Client: The target is the regulatory chain of aspartate carbamoyltransferase, and the binder is a 94-residue minibinder.

Target sequence: MTHDNKLQVEAIKRGTVIDHIPAQIGFKLLSLFKLTETDQRITIGLNLPSGEMGRKDLIKIENTFLSEEQVDQLALYAPQATVNRIDNYEVVGKSRPSLPERIDNVLVCPNSNCISHAEPVSSSFAVRKRANDIALKCKYCEKEFSHNVVLAN

Starting binder: LRAIVREFKRQVREHKRELKRADTIRETKILRKKVLALLRRVLDVKPATPDTPENFRAREEMRDLSRALQRMLKVLRRMLKRLIRRNGGRDDDQ

A model of the two together, with the target as the first chain:
Amino acid sequence: MTHDNKLQVEAIKRGTVIDHIPAQIGFKLLSLFKLTETDQRITIGLNLPSGEMGRKDLIKIENTFLSEEQVDQLALYAPQATVNRIDNYEVVGKSRPSLPERIDNVLVCPNSNCISHAEPVSSSFAVRKRANDIALKCKYCEKEFSHNVVLAN
Amino acid sequence: LRAIVREFKRQVREHKRELKRADTIRETKILRKKVLALLRRVLDVKPATPDTPENFRAREEMRDLSRALQRMLKVLRRMLKRLIRRNGGRDDDQ
Repeated sequence: MTHDNKLQVEAIKRGTVIDHIPAQIGFKLLSLFKLTETDQRITIGLNLPSGEMGRKDLIKIENTFLSEEQVDQLALYAPQATVNRIDNYEVVGKSRPSLPERIDNVLVCPNSNCISHAEPVSSSFAVRKRANDIALKCKYCEKEFSHNVVLAN
Repeated sequence: LRAIVREFKRQVREHKRELKRADTIRETKILRKKVLALLRRVLDVKPATPDTPENFRAREEMRDLSRALQRMLKVLRRMLKRLIRRNGGRDDDQ
């Protein structure tokens, strides 16, 4: 039995539940990955009890399913997240993010001199795991940043 | 690989010549698109090229070409702003 053995937010009939998000990351995921660009109901649970994490965030998006690419991008900031596909109030699919080799279209380059701020190009970062963080190398300026620097940007 | 880099170098030289001649909003916009398209091609090929001693010169040349193309984009952006200002803020040639 886990510390959160009861439903902490209302169940959904159909859509996506992103569980096991590190506490304090949930709002950033909504904005960074543009999950709120929908007319569907979104429910967010903040600072919920979790047996393995102590505290967690949770996101429910009605009638919306994430692509494999969208799921894997979550590994950048929520590597332990569980992405549940719900239909008829039942979990019909479950996946965990895998850190991709490249993240496109969602991150903003911290280098203010990068042409990605001035030219009509989509962001693109090569992903490399390091001992203590994740390195993100911009396609355009070829500068490398910690994922923590990109998140704070 | 060397043939691809030679072609990139030829196109960069052509774009540099076009940059010296461009003096209208239309010409500047067209050249900006050409320079950006070439930059995308260079930045697709360079990381797909293994970082080995055999490829060292080619990779170094592509790095230099990428930097030159990005400098050209900065120049073109400033030129475009100046030309639009002279055209009363309209972004098309009259």

What site does the binder occupy?

Consultant: Its second and third helices lie against a patch around target Ile115, Ala118 to Val121, and Lys139 to Glu142, which mixes nonpolar and charged side chains. The structures and binding effects discussed here are all computed predictions rather than measurements.

Client: Would the binder mutation Arg77→Asp likely compromise its hold on the target?

Consultant: Yes, the predicted hold is far weaker. Arg77, on the third helix, rests against target Ala118. The mutant has no reliable pose, so any explanation is an inference: aspartate may be too short to keep that contact, and it brings negative charge toward target Glu119.

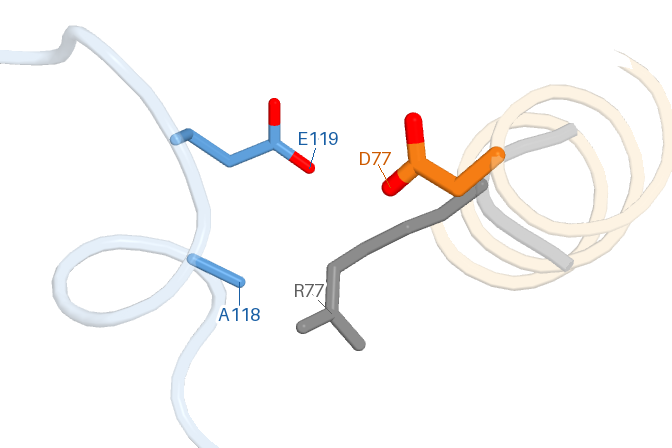
Arg77→Asp near target Ala118 and Glu119, with the old side chain in gray, the new one in orange and the target's residues in blue. Here and below, any dashes link polar atoms that lie close in one sampled model; only those that persist from model to model count as bonds in the text.

Client: Is the binder improved by Arg77→Tyr?

Consultant: It appears not; predicted binding worsens, though less than with aspartate. Where the ring would sit is uncertain. It avoids the negative charge, but may be a poor substitute for arginine's flexible, positive side chain beside target Ala118. Arg77 stays.

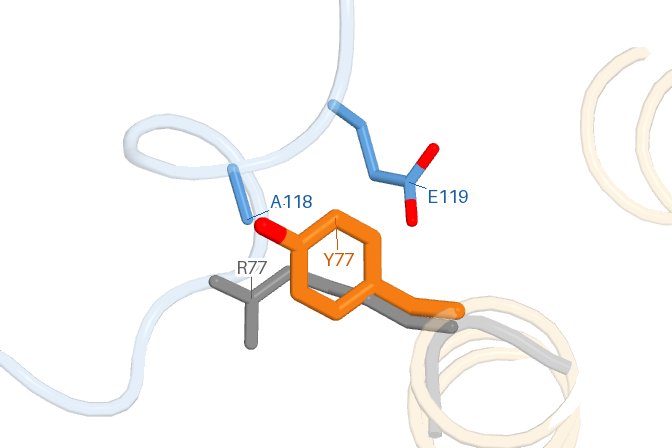
Arg77→Tyr, shown with target Ala118 and Glu119.

Client: Suppose I say Leu36→Tyr would impair recognition of the target. True?

Consultant: True, predicted recognition is severely impaired. Leu36, on the second helix, nestles against target Pro120 and Val121. The mutant cannot be placed with confidence, but a large ring with a polar tip plausibly crowds this nonpolar spot.

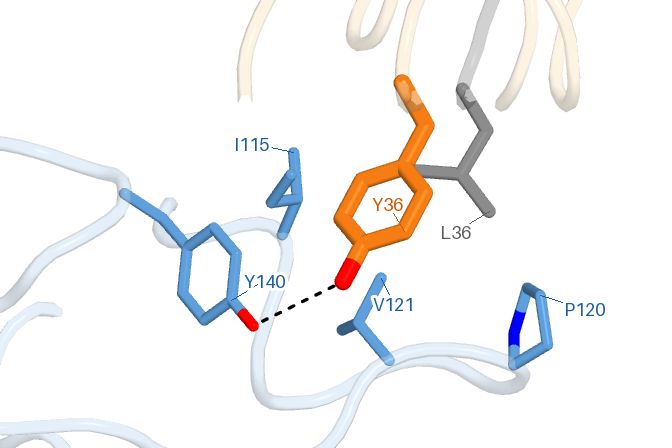
Leu36→Tyr among target Ile115, Pro120, Val121 and Tyr140.

Client: Does the Leu43→Ser mutant bind less well than the running best?

Consultant: Yes, it is expected to bind less well. Leu43, further along the second helix, lies against target Lys139 and Tyr140. Serine's contacts are unresolved, but so small and polar a residue probably leaves the lysine's carbon chain and the tyrosine ring uncovered.

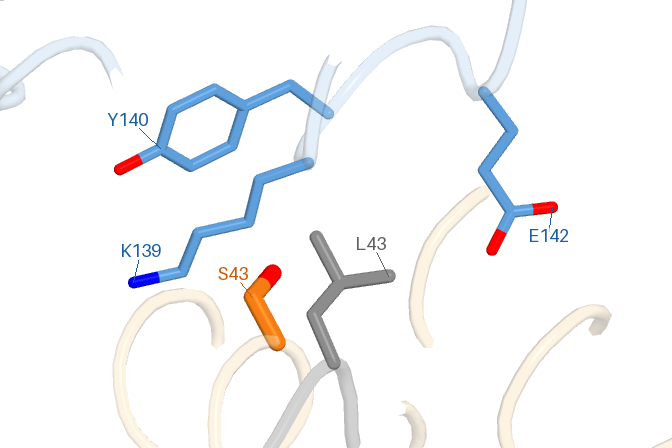
Leu43→Ser beside target Lys139, Tyr140 and Glu142.

Client: Does Arg32→Leu confer improved recognition of the target?

Consultant: No, modelled recognition worsens. From the second helix, Arg32 makes a hydrogen bond to the backbone of target Ala118 and a salt bridge with target Glu119. A leucine side chain can form neither, which likely accounts for the loss, although no dependable pose confirms it.

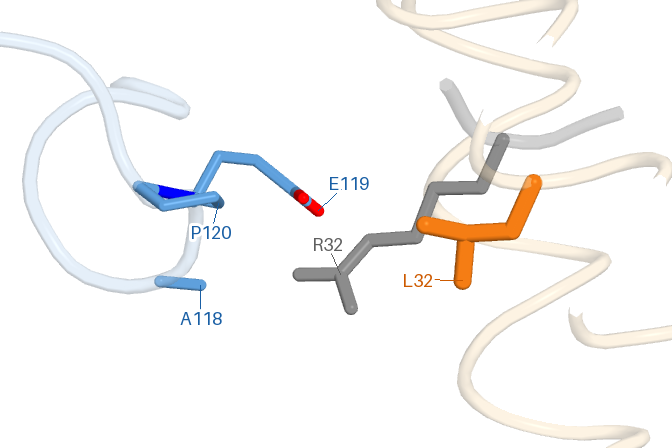
Arg32→Leu with target Ala118, Glu119 and Pro120.

Client: Would Leu39→Asn likely compromise the binder's hold?

Consultant: Yes, and the predicted loss is large. Leu39, on the second helix, only grazes target Ile115, and the mutant's placement is uncertain, so the contacts alone don't explain it. Perhaps a polar amide is costly in a sheltered position, or asparagine unsettles the helix.

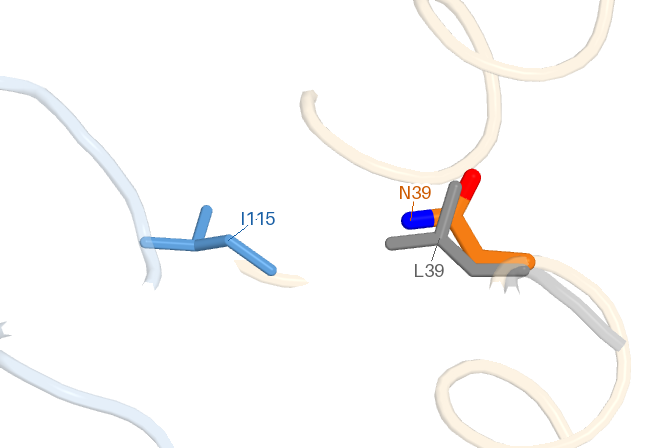
Leu39→Asn laid onto the earlier design's pose, near target Ile115.

Client: Is the binder improved by Leu36→Met?

Consultant: It appears not; computed binding worsens, though less than with tyrosine. No trustworthy pose emerges. Methionine is still nonpolar, so the result suggests that leucine's compact, branched shape also matters against target Pro120 and Val121.

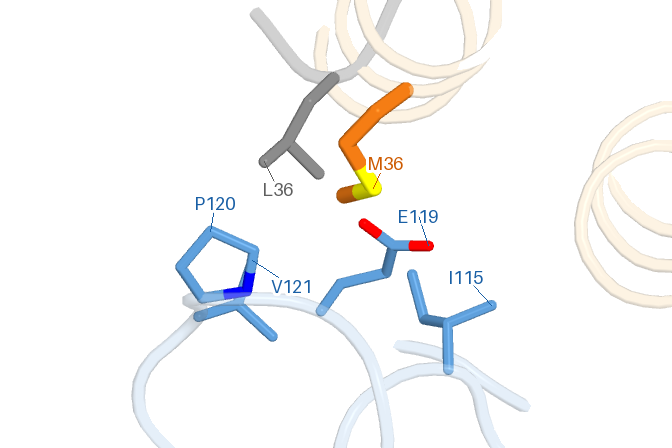
Leu36→Met among target Ile115, Glu119, Pro120 and Val121.

Client: Leu39→Val would impair recognition of the target. True?

Consultant: Not true; recognition is predicted to improve. Valine, like leucine, only brushes target Ile115, so no new contact explains the gain. Taken with the asparagine result, it hints that the position prefers a nonpolar residue and that a smaller one lets its neighbors settle better. This mutant replaces the start as the running best.

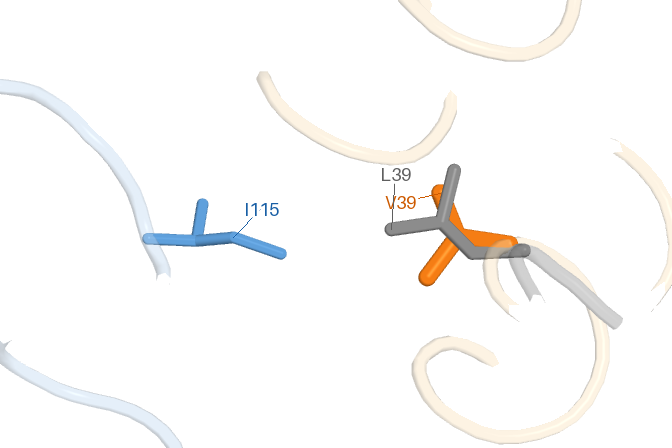
Leu39→Val next to target Ile115.

Client: Does the Leu73→His mutant bind less well than that running best?

Consultant: Yes, far less well, by prediction. With Val39 in place, Leu73 on the third helix presses against target Ile115 and Glu119. Histidine's position is unclear, but its flat, polar ring probably matches the isoleucine and the glutamate's carbon stem poorly.

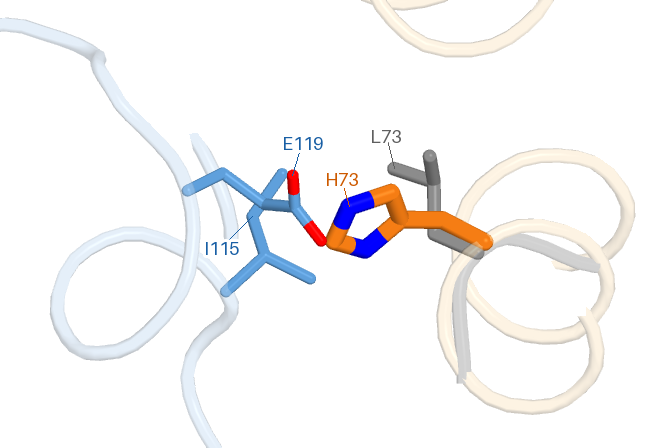
Leu73→His laid onto the earlier design's pose, with target Ile115 and Glu119.

Client: Does Leu36→Lys confer improved recognition?

Consultant: No, predicted recognition worsens sharply. In the running best, Leu36 contacts target Glu119 as well as Pro120 and Val121. Lysine could in principle pair with the glutamate, but the mutant finds no convincing fit. Burying a charge against proline and valine likely costs more than such a pair would return.

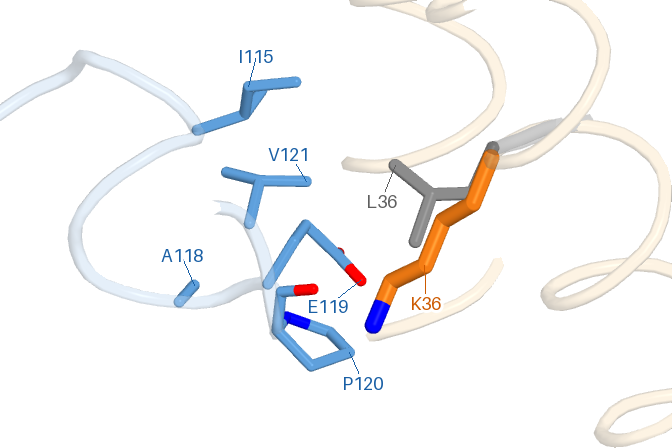
Leu36→Lys laid onto the earlier design's pose, with target Ile115, Ala118, Glu119, Pro120 and Val121.

Client: Would Leu43→Tyr likely loosen the binder's hold?

Consultant: Yes, the modelled hold weakens. Leucine's packing against target Lys139 and Tyr140 gives way to an uncertain arrangement. Since serine also loses ground, the spot seems to want a medium-sized nonpolar side chain, and extra bulk is no substitute for fit.

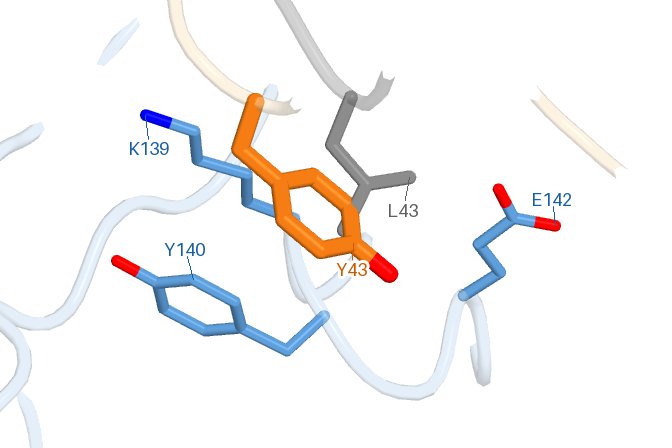
Leu43→Tyr beside target Lys139, Tyr140 and Glu142.

Client: Is the binder improved by Leu73→Asn?

Consultant: It appears not; expected binding is much worse. Asparagine is close to leucine in size, so although its contacts can't be assigned, polarity is the likely trouble. Like histidine, it would give target Ile115 and the stem of Glu119 less nonpolar surface to lean on.

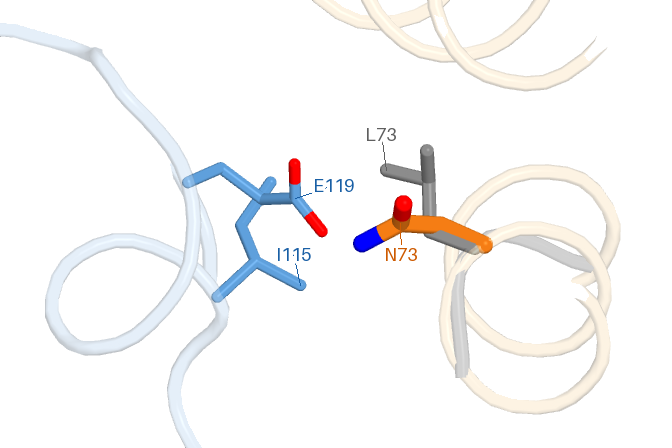
Leu73→Asn laid onto the earlier design's pose, with target Ile115 and Glu119.

Client: Is it true that Arg40→Leu would impair recognition?

Consultant: Not true; computed recognition improves. Arg40, on the second helix, hydrogen-bonds to the backbone of target Pro120 in the starting design, but in the running best it merely skims Pro120 and Val121. Leucine packs against that valine, apparently trading a loosely engaged charge for a useful hydrophobic contact. Leu40 joins Val39 in the running best.

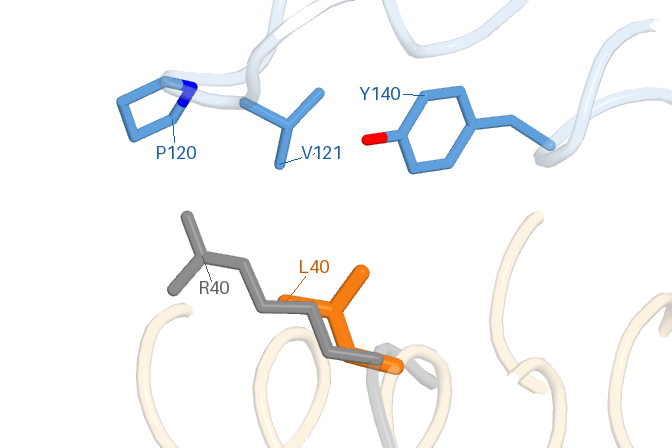
Arg40→Leu with target Pro120, Val121 and Tyr140.

Client: Does the Pro47→Ile mutant bind less well than the running best?

Consultant: No, it is predicted to bind better. Pro47, on the second helix, has no lasting contact with the target, whereas isoleucine lies against target Arg102 and Lys139. Both are charged at the tip but have long carbon stems, which probably suit a nonpolar partner. Removing proline may also help the helix. Ile47 is carried forward.

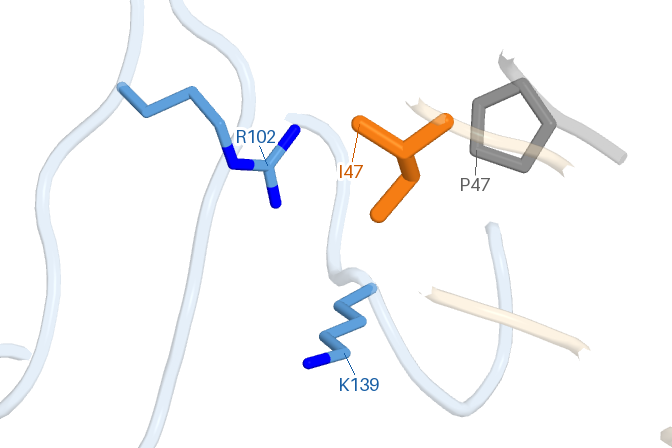
Pro47→Ile beside target Arg102 and Lys139.

Client: Does Arg63→Glu confer improved recognition?

Consultant: No; predicted recognition is about the same. Arg63, on the third helix, makes only glancing contact with target Glu142. Glutamate rests against that residue but brings two negative charges together, so packing and repulsion may cancel. The running best keeps Arg63.

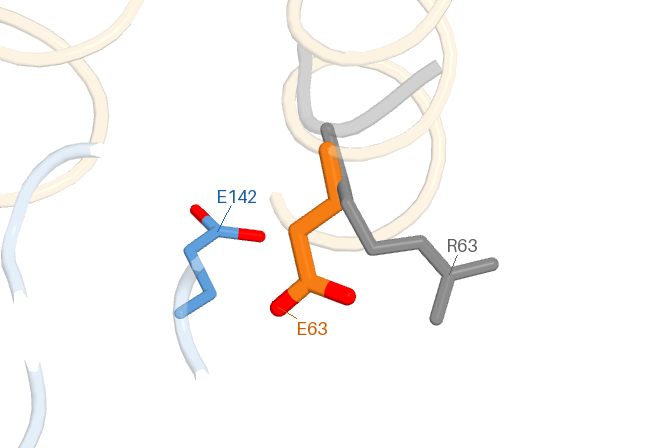
Arg63→Glu next to target Glu142.

Client: Which design comes out best overall?

Consultant: The one carrying Leu39→Val, Arg40→Leu and Pro47→Ile. It is predicted to bind far better than the start, and its interface is modelled with confidence.

Its sequence is: LRAIVREFKRQVREHKRELKRADTIRETKILRKKVLALVLRVLDVKIATPDTPENFRAREEMRDLSRALQRMLKVLRRMLKRLIRRNGGRDDDQ

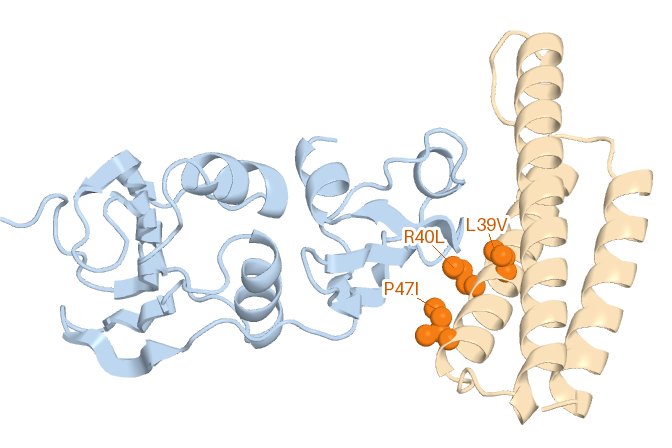
The whole final complex, with the target in pale blue, the binder in pale orange and the side chains that differ from the start as orange spheres.

Client: So what does this target want from a binder?

Consultant: The predictions favor a strip of branched, nonpolar side chains. Binder Leu36 covers target Pro120 and Val121, Leu40 meets target Val121 and, in the final design, Tyr140, and Leu43 lies on target Lys139 and Tyr140. Ile47 extends the strip to target Arg102, Leu73 sits against target Glu119, and valine does best of the residues compared at binder position 39.

Around that strip, they favor keeping binder Arg32 paired with target Glu119 and binder Arg77 against target Ala118. The model also has salt bridges from binder Asp44 and Lys46 to target Lys139 and Glu142, and hydrogen bonds from binder Gln70 and Lys74 to the backbone of target Tyr140 and Asn113, respectively, though no mutant tests these.

They disfavor polar or charged replacements at binder positions 36, 39, 43 and 73, tyrosine at 36 or 43, and even methionine at 36. They also argue against giving up the arginine at 32 or 77, above all for an acidic residue at 77.